# Minibinder variants against a Streptomycetaceae helix-turn-helix regulator

The target is a helix-turn-helix transcriptional regulator from Streptomycetaceae, or possibly one domain of it.

Target sequence: MSSPAEEIPQIPQEEFWMNSLVYEYLPNAKLTSTERDVLDILFSRQQYGGLVEVTQKSLAKRLGVQQPNISRALTGLAQRGIIDPPEIRRRGQVRIHPLFARYPSARHATAVMQDPDLVTWSLNIPTPEMRPPRLEAAPRTTKRTAPQRTERPALRVVR

Starting binder sequence: MSKKEKKKKIEKALKKIYKKLIKEVKKQGKKILKEYGYSPNDESLLAFFRGLVLLEVNRNTNKFKSVKEIKKEIKKIKKKAVKLFEEFLE

Backbone model:
């Protein structure tokens, strides 16, 4: 027969598109280890566009923890806006924020991003820090050396 | 005006500004790509920039207290997103 992976609902095994900046934002969300584990499972099982067919019971079984730990983790992810709030979830479903989801192509992602309803799905995640200028690690000689052209002729004159 | 009505007013204004923003971001993304020597029709990089702008917008939507504030903050958000995108292209 087929492997266990082939018995799981059809989840893309091929290339997909996602905005890699998601991974710059997630460390700033300060997720707990359980929240991160749950999110990784959601990312792995998502249909294109972020819908995940999953129950808290199945997540608890997958991670080897009790359901209250899953419930708290999902609440924490929802409070950050990474997944939909529980009030609007259908039973057995969790939805990943469309800006964090994967798509078949950049064109598909672009079409999804044109929905103005996206703006109502707030995120509580700090912006990434600006990257330090690694090119600045070495002294920038042209900018650090005030040009000798700025030295005043009057200073040289003294006789 | 109740808290609920004020929130709905802000939300409606955000949706309206969002529609305009998507068009502006596409144009701006093409300009930036051209300036950095990339194809202005690179769909992946355009989607990346658009997503970046929208990530910054969505992380600020709960902070807006008036419709007036939205336009001012959107300007700042675009400026920040451009800076981040330019760093990515380098």
């Amino acid at each position: 027969m087929s492997s266990p992976a082939e018995e799981i609902p059809q989840i893309p095994q091929e290339e997909f598109w996602m905005n890699s900046l998601v991974y710059e934002y997630l460390p700033n969300a300060k997720l707990t280890s359980t929240e991160r584990d749950v999110l990784d499972i959601l990312f792995s099982r998502q249909q294109y566009g972020g819908l995940v067919e999953v129950t808290q019971k199945s997540l608890a079984k997958r991670l080897g923890v009790q359901q209250p730990n899953i419930s708290r983790a999902l609440t924490g992810l929802a409070q950050r806006g990474i997944i939909d709030p529980p009030e609007i979830r259908r039973r057995g479903q969790v939805r990943i924020h469309p800006l964090f989801a994967r798509y078949p192509s950049a064109r598909h992602a672009t079409a999804v991003m044109q929905d103005p309803d996206l703006v109502t799905w707030s995120l509580n995640i700090p912006t990434p820090e600006m990257r330090p200028p690694r090119l600045e690690a070495a002294p920038r000689t042209t900018k650090r050396t005030a040009p000798q052209r700025t030295e005043r002729p009057a200073l040289r004159v003294v006789r | 005006m109740s808290k609920k009505e004020k929130k709905k007013k802000i939300e409606k204004a955000l949706k309206k500004i969002y529609k305009k923003l998507i068009k502006e971001v596409k144009k701006q993304g093409k300009k930036i790509l051209k300036e950095y020597g990339y194809s202005p029709n690179d769909e992946s990089l355009l989607a990346f920039f658009r997503g970046l702008v929208l990530l910054e917008v969505n992380r600020n939507t709960n902070k807006f207290k008036s419709v007036k504030e939205i336009k001012k903050e959107i300007k700042k958000i675009k400026k920040k997103a451009v800076k981040l995108f330019e760093e990515f292209l380098e």

All structures and binding outcomes here are computed predictions, judged at the interface, and none is measured.

## 1. p.Glu87Asp/p.Glu90Gln

With p.Glu87Asp/p.Glu90Gln, predicted binding to the target moves upward. In binder helix 3, Asp87 only grazes target Met130 and Arg131, as the longer glutamate does. At the binder's C-terminus, Glu90 has no lasting contact, while neutral Gln90 brushes target Arg131. These faint contacts do not explain the gain, and neither mutation can be credited alone. Both are carried into the running best.

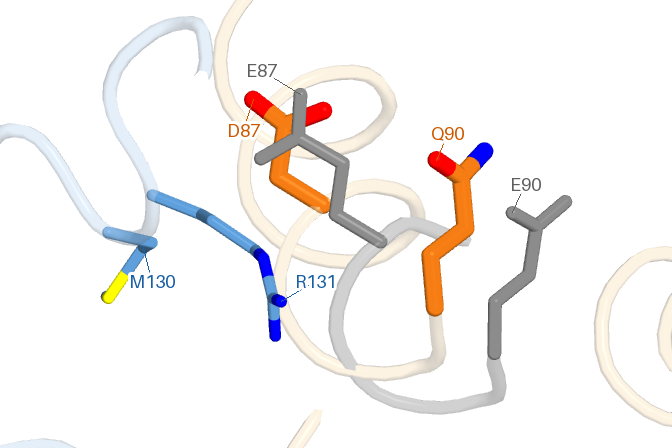
Binder p.Glu87Asp/p.Glu90Gln near target Met130 and Arg131, with old side chains in gray, new ones in orange and target residues in blue. In every panel, a dashed line is a polar contact in that particular model; the description keeps to bonds found in a majority of the models.

## 2. p.Glu56Gln

The p.Glu56Gln variant's predicted affinity for the target decreases sharply. Glu56, in binder helix 2, hydrogen-bonds to target Tyr25 and Thr127, whereas Gln56 keeps only the bond to Thr127. The binder shifts, and its Phe48, Leu52 and Asn58 lose contacts with target Asn19, Tyr25 and His97, respectively. Glutamine is nearly the same size as glutamate, so the charged carboxylate probably matters.

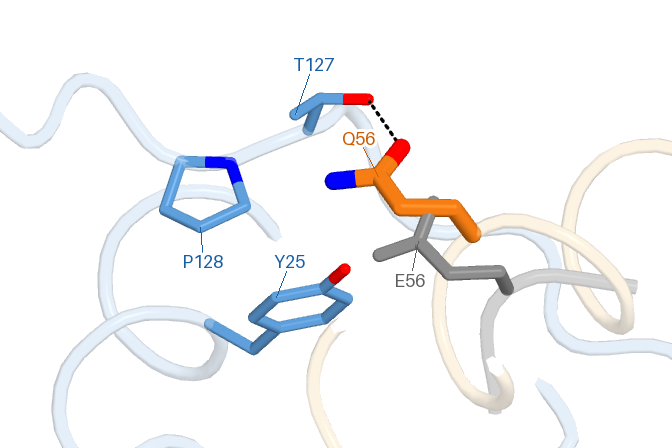
Binder p.Glu56Gln with target Tyr25, Thr127 and Pro128.

## 3. p.Glu56Arg

In mutant p.Glu56Arg, predicted target binding is greatly diminished. A long, positive side chain replaces the acid that bonds to target Tyr25 and Thr127, and the binder can no longer be placed reliably. Arginine donates hydrogen bonds, so it is probably a poor substitute for an acceptor facing these hydroxyl-bearing residues.

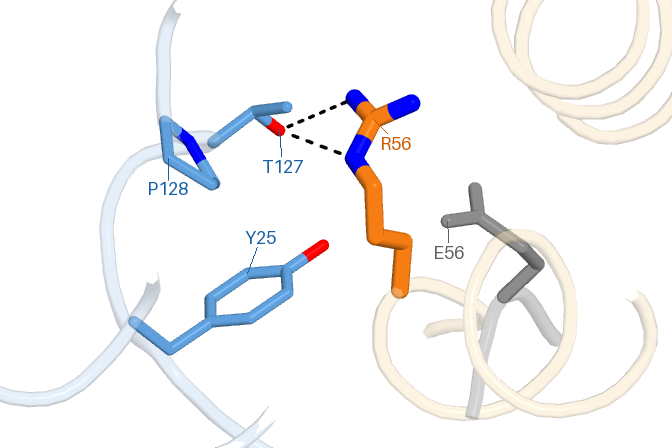
Binder p.Glu56Arg with target Tyr25, Thr127 and Pro128.

## 4. p.Lys15Ala/p.Glu56Leu

After p.Lys15Ala/p.Glu56Leu, the computed affinity is much lower. Lys15, in binder helix 1, rests against target Pro116 and forms a salt bridge with Asp117. Alanine cannot make that bridge, and leucine cannot reproduce the side-chain hydrogen bonds of binder Glu56. No trustworthy arrangement of the complex emerges, and this variant does not separate the two effects.

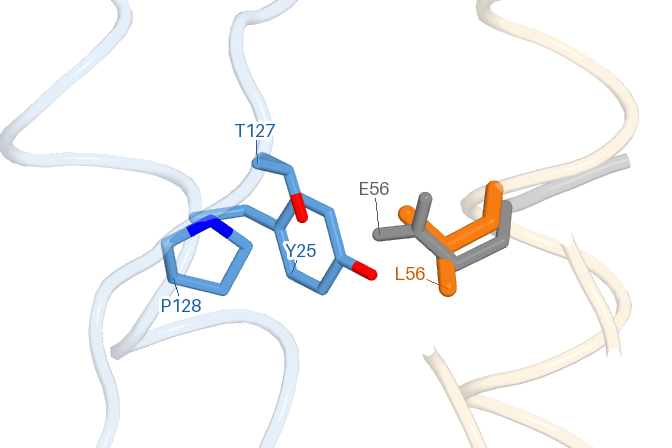
Binder p.Glu56Leu, overlaid on the earlier design's pose, with target Tyr25, Thr127 and Pro128.

## 5. p.Asn58Ala

Engineered into the running best, p.Asn58Ala roughly preserves predicted binding. Asn58, in binder helix 2, hydrogen-bonds to target His97 and the backbone of Leu118 and Trp121. Alanine gives these up but retains the packing and backbone-to-backbone bond with target Leu123. The side-chain bonds may only just repay the cost of removing an amide from water. The running best keeps Asn58.

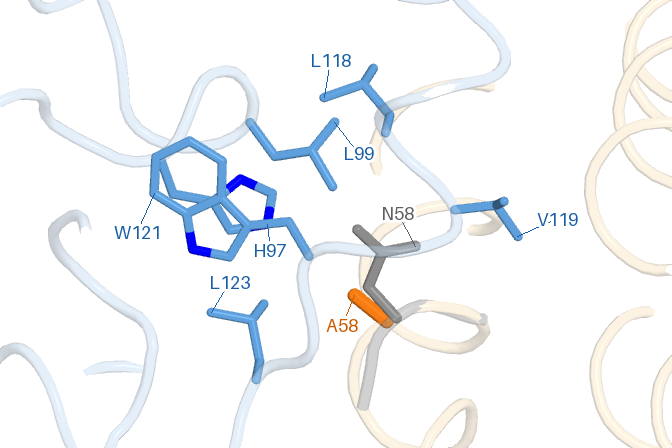
Binder p.Asn58Ala with target His97, Leu118, Trp121 and Leu123.

## 6. p.Glu43Trp/p.Thr61Asn

The outcome of p.Glu43Trp/p.Thr61Asn is a loss of predicted binding. Both positions lie in binder helix 2. Trp43 lies against target Arg107 in place of a salt bridge. Asn61 keeps threonine's hydrogen bond to target Ser122 and adds one to the Val119 backbone. Meanwhile, binder Asn62 loses its bond to Ser122, and binder Phe48 leaves target Asn19. Any of these losses could contribute, and the pair is dropped.

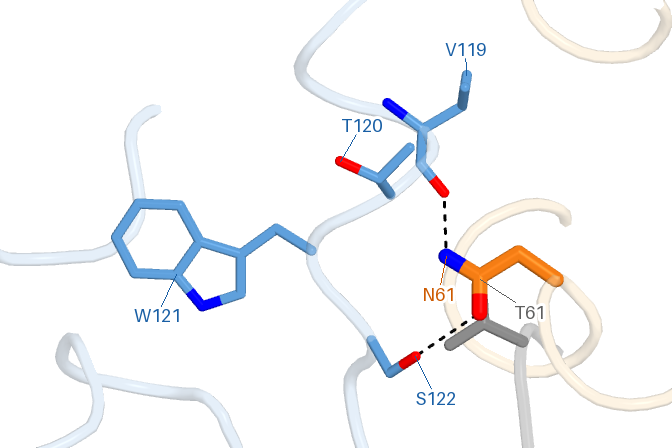
Binder p.Thr61Asn with target Val119, Thr120, Trp121 and Ser122.

## 7. p.Ala47Tyr/p.Phe88Val

With p.Ala47Tyr/p.Phe88Val, predicted binding moves steeply downward. Ala47, in binder helix 2, sits against target Trp17, and the larger tyrosine also reaches Ala109, Thr110 and Met113. Position 88, in binder helix 3, makes only glancing contact either way. The binder moves, separating its Ser44, Phe48 and Arg50 from target Trp17, Asn19 and Met113, respectively. Crowding by tyrosine is plausible, though it is not tested alone.

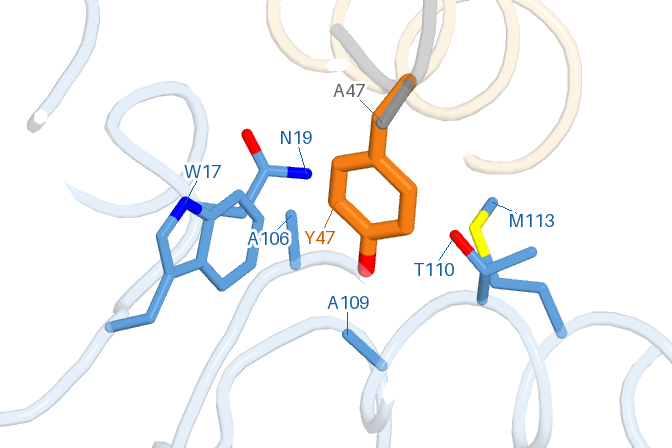
Binder p.Ala47Tyr, with the old binder overlaid on the new pose, near target Trp17, Ala109, Thr110 and Met113.

## 8. p.Leu55Phe

The p.Leu55Phe variant's predicted affinity increases. Leu55, in binder helix 2, contacts target Tyr25, Leu99 and Phe100. Phenylalanine keeps these and extends to Leu21, Val22 and Leu123, suggesting that its ring fills a hydrophobic pocket more completely.

The binder resettles, bringing its Lys15 against target Thr120 and its Glu56 against Thr127, while the backbone of its Ala47 bonds to target Asn19. Some contacts go, including the bond from binder Asn58 to target His97. Phe55 joins Asp87 and Gln90 in the running best.

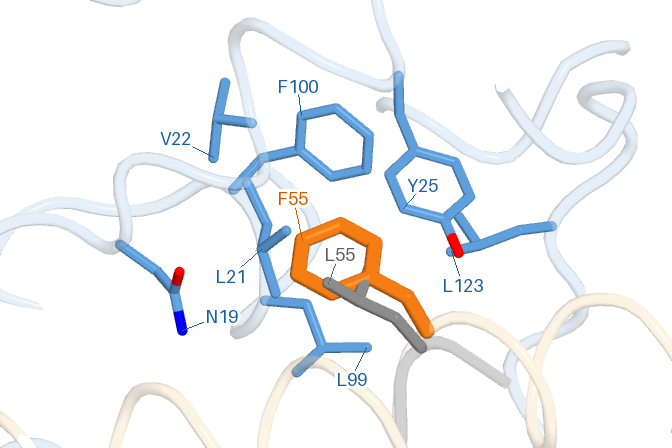
Binder p.Leu55Phe, with the old binder overlaid on the new pose, among target Leu21, Val22, Tyr25, Leu99, Phe100 and Leu123.

## 9. p.Arg59Met/p.Phe88Tyr

In mutant p.Arg59Met/p.Phe88Tyr, modelled target binding is essentially preserved. Arg59, in binder helix 2, lies along target Ile125, Pro126 and Thr127 and hydrogen-bonds to the last. Methionine contacts Tyr25, Leu123 and Ile125, perhaps compensating through hydrophobic packing. Binder Phe88, which in the running best meets target Pro132, Pro133 and Leu135, gives way to a tyrosine that retains only the Leu135 packing. Neither mutation is adopted.

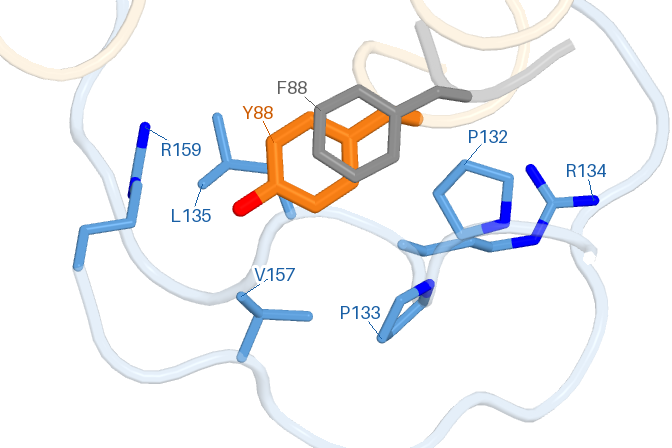
Binder p.Phe88Tyr with target Pro132, Pro133, Arg134 and Leu135.

## 10. p.Arg59Met/p.Thr61Asn

After p.Arg59Met/p.Thr61Asn, the expected affinity is about the same. Binder Met59 again meets target Tyr25, Leu123 and Ile125, and binder Asn61 again adds a bond to the target's Val119 backbone.

Notably, binder Glu56 loses its hydrogen bonds to target Tyr25 and Thr127, as does binder Asn62 to Ser122. New backbone bonds from binder Glu35 and Tyr36 to the target's C-terminal region may offset this, or Glu56 may matter for more than those bonds. The running best is unchanged.

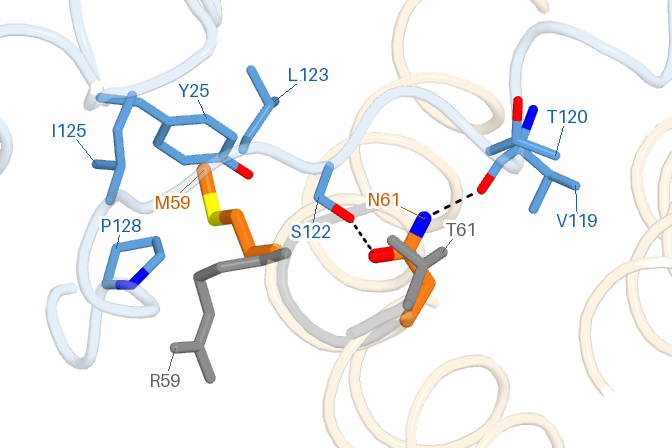
Binder p.Arg59Met/p.Thr61Asn with target Tyr25, Val119, Ser122, Leu123 and Ile125.

## 11. p.Phe55Gln/p.Leu84Phe

Engineered into the running best, p.Phe55Gln/p.Leu84Phe greatly loosens predicted binding. Binder Gln55 still touches target Tyr25, Leu99 and Leu123 but loses Leu21, Val22 and Phe100. In binder helix 3, Phe84 settles against target Pro128, Glu129 and Met130, whereas leucine hardly reaches the target. The binder shifts, shedding contacts at its Lys15, Tyr18 and Arg50. A polar amide in the hydrophobic pocket is a likely cost, although the effect of Phe84 is not isolated.

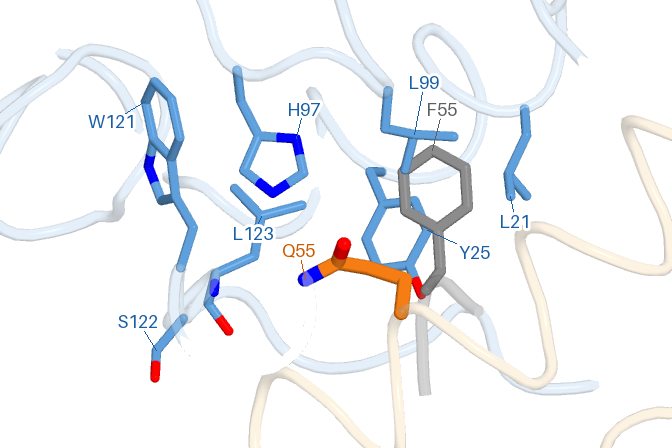
Binder p.Phe55Gln with target Leu21, Tyr25, Leu99 and Leu123.

## 12. p.Tyr36Glu/p.Glu56Lys

The outcome of p.Tyr36Glu/p.Glu56Lys is a large loss of predicted binding. Tyr36, in binder helix 1, only skims target Arg140, while binder Glu56 bonds to target Tyr25 and Thr127. The variant's placement is too uncertain to assign new contacts. The resemblance to p.Glu56Arg points to the charge reversal, without excluding a contribution from Glu36.

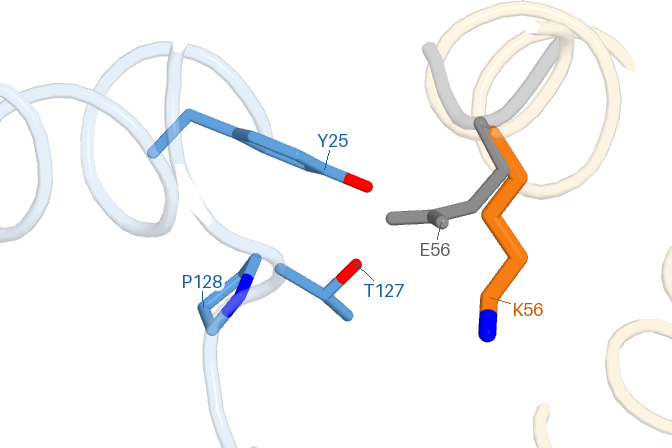
Binder p.Glu56Lys, overlaid on the earlier design's pose, with target Tyr25, Thr127 and Pro128.

## 13. p.Ala47Val/p.Phe55Met

With p.Ala47Val/p.Phe55Met, computed binding moves downward. Binder Val47 keeps alanine's contacts and adds target Thr110 and Met113. Binder Met55 loses the ring's contacts with target Leu21, Val22 and Phe100. The binder shifts, gaining contacts at its Ile22 and Glu43 and losing some at Lys15, Tyr18 and Arg50. Flexible methionine may fill the pocket less well than phenylalanine, but added bulk at position 47 could also count.

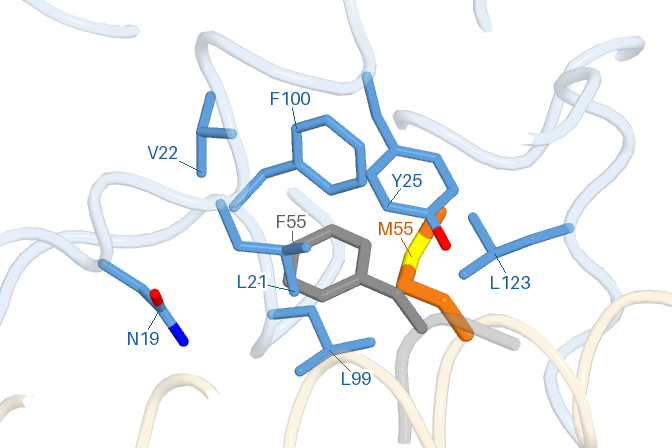
Binder p.Phe55Met with target Leu21, Val22, Tyr25, Leu99, Phe100 and Leu123.

## 14. p.Phe55Lys/p.Arg59Asn

The p.Phe55Lys/p.Arg59Asn variant's predicted affinity decreases drastically, and no dependable binding geometry is found. Lysine would bring a charge into the hydrophobic pocket occupied by binder Phe55, and asparagine lacks arginine's reach along target Ile125 to Thr127. Burying the charge seems the likelier problem, though the mutations are tested only together.

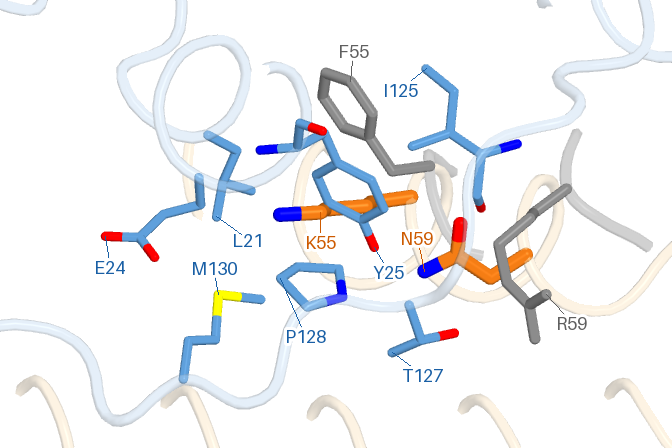
Binder p.Phe55Lys/p.Arg59Asn, overlaid on the earlier design's pose, with target Leu21, Tyr25, Ile125 and Thr127.

## 15. p.Glu56Leu

In mutant p.Glu56Leu, predicted target binding is severely diminished, and the complex cannot be modelled with confidence. Leucine offers neither a charge nor a side-chain hydrogen bond to target Tyr25 and Thr127. Binder Lys15 is intact here, unlike in variant 4, so replacing Glu56 is enough for a large loss, even with Phe55 next door.

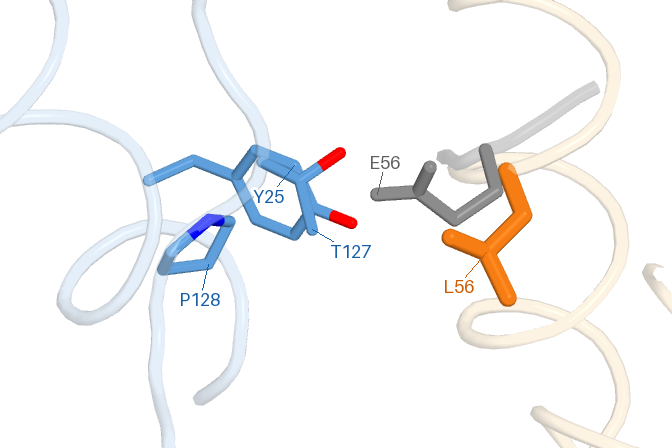
Binder p.Glu56Leu, overlaid on the earlier design's pose, beside target Tyr25, Thr127 and Pro128.

## 16. p.Phe48Ser/p.Arg50Gln

After p.Phe48Ser/p.Arg50Gln, the predicted affinity is about the same. In binder helix 2, Ser48 keeps phenylalanine's contact with target Leu21, loses Pro132 and bonds through its backbone to Asn19. Binder Gln50 stays against target Met113 but lacks arginine's bond to Thr110. As the binder shifts, helix 1 loses some packing while its Ala47 and Phe55 gain some, and these changes may cancel. The pair is not carried forward.

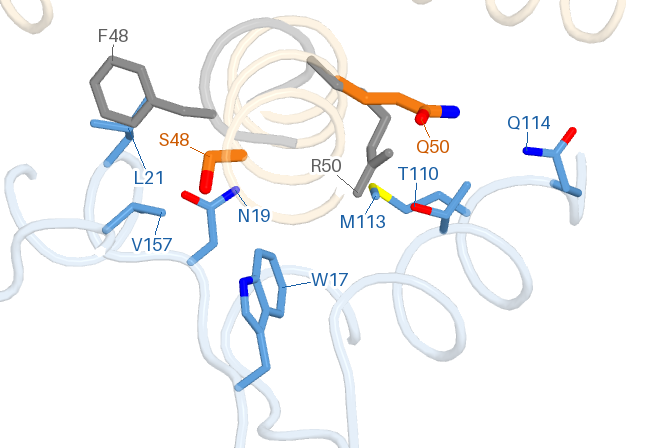
Binder p.Phe48Ser/p.Arg50Gln with target Asn19, Leu21, Thr110 and Met113.

## The overall best design

The best design is variant 8, which carries p.Leu55Phe/p.Glu87Asp/p.Glu90Gln. It is predicted to bind far better than the starting design, and its interface is modelled with confidence.

Final binder sequence: MSKKEKKKKIEKALKKIYKKLIKEVKKQGKKILKEYGYSPNDESLLAFFRGLVLFEVNRNTNKFKSVKEIKKEIKKIKKKAVKLFEDFLQ

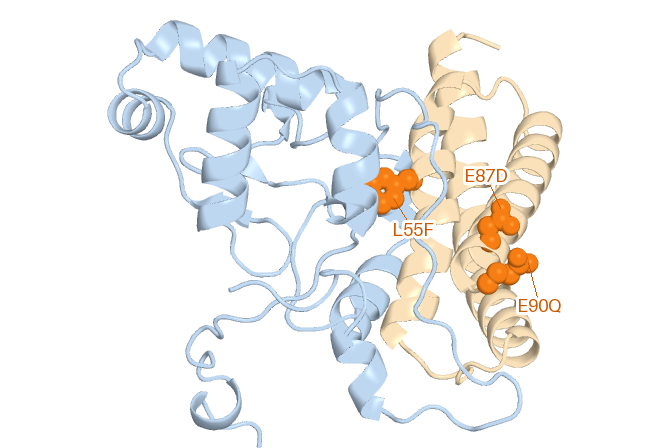
The whole final complex, with the target in pale blue, the binder in pale orange and the side chains that differ from the start as orange spheres.

## What this target wants from a binder

The predictions favor an interface centered on binder helix 2, with an aromatic residue beside an acidic one. At position 55, phenylalanine does best among the residues tried in the pocket formed by target Leu21, Val22, Tyr25, Leu99, Phe100 and Leu123. At position 56, they favor glutamate facing target Tyr25 and Thr127. Every variant that replaces it fares far worse, even with glutamine.

Around this core, binder Leu14, Lys15 and Tyr18 cover the target from Met113 to Thr120 with packing and a salt bridge to Asp117. Binder Asn58 pairs backbone to backbone with target Leu123, and binder Phe88 does so with Leu135. Binder Asp87 and Gln90 are favored as a pair, for unclear reasons. Alanine at binder position 58 makes little difference, as do certain paired mutations at 48, 50, 59, 61 and 88.

On the evidence of paired mutations only, the predictions discourage polar or charged residues at binder position 55, extra bulk at 47 and tryptophan at 43. Added contacts alone are a poor guide, since several variants gain them locally and still lose predicted affinity.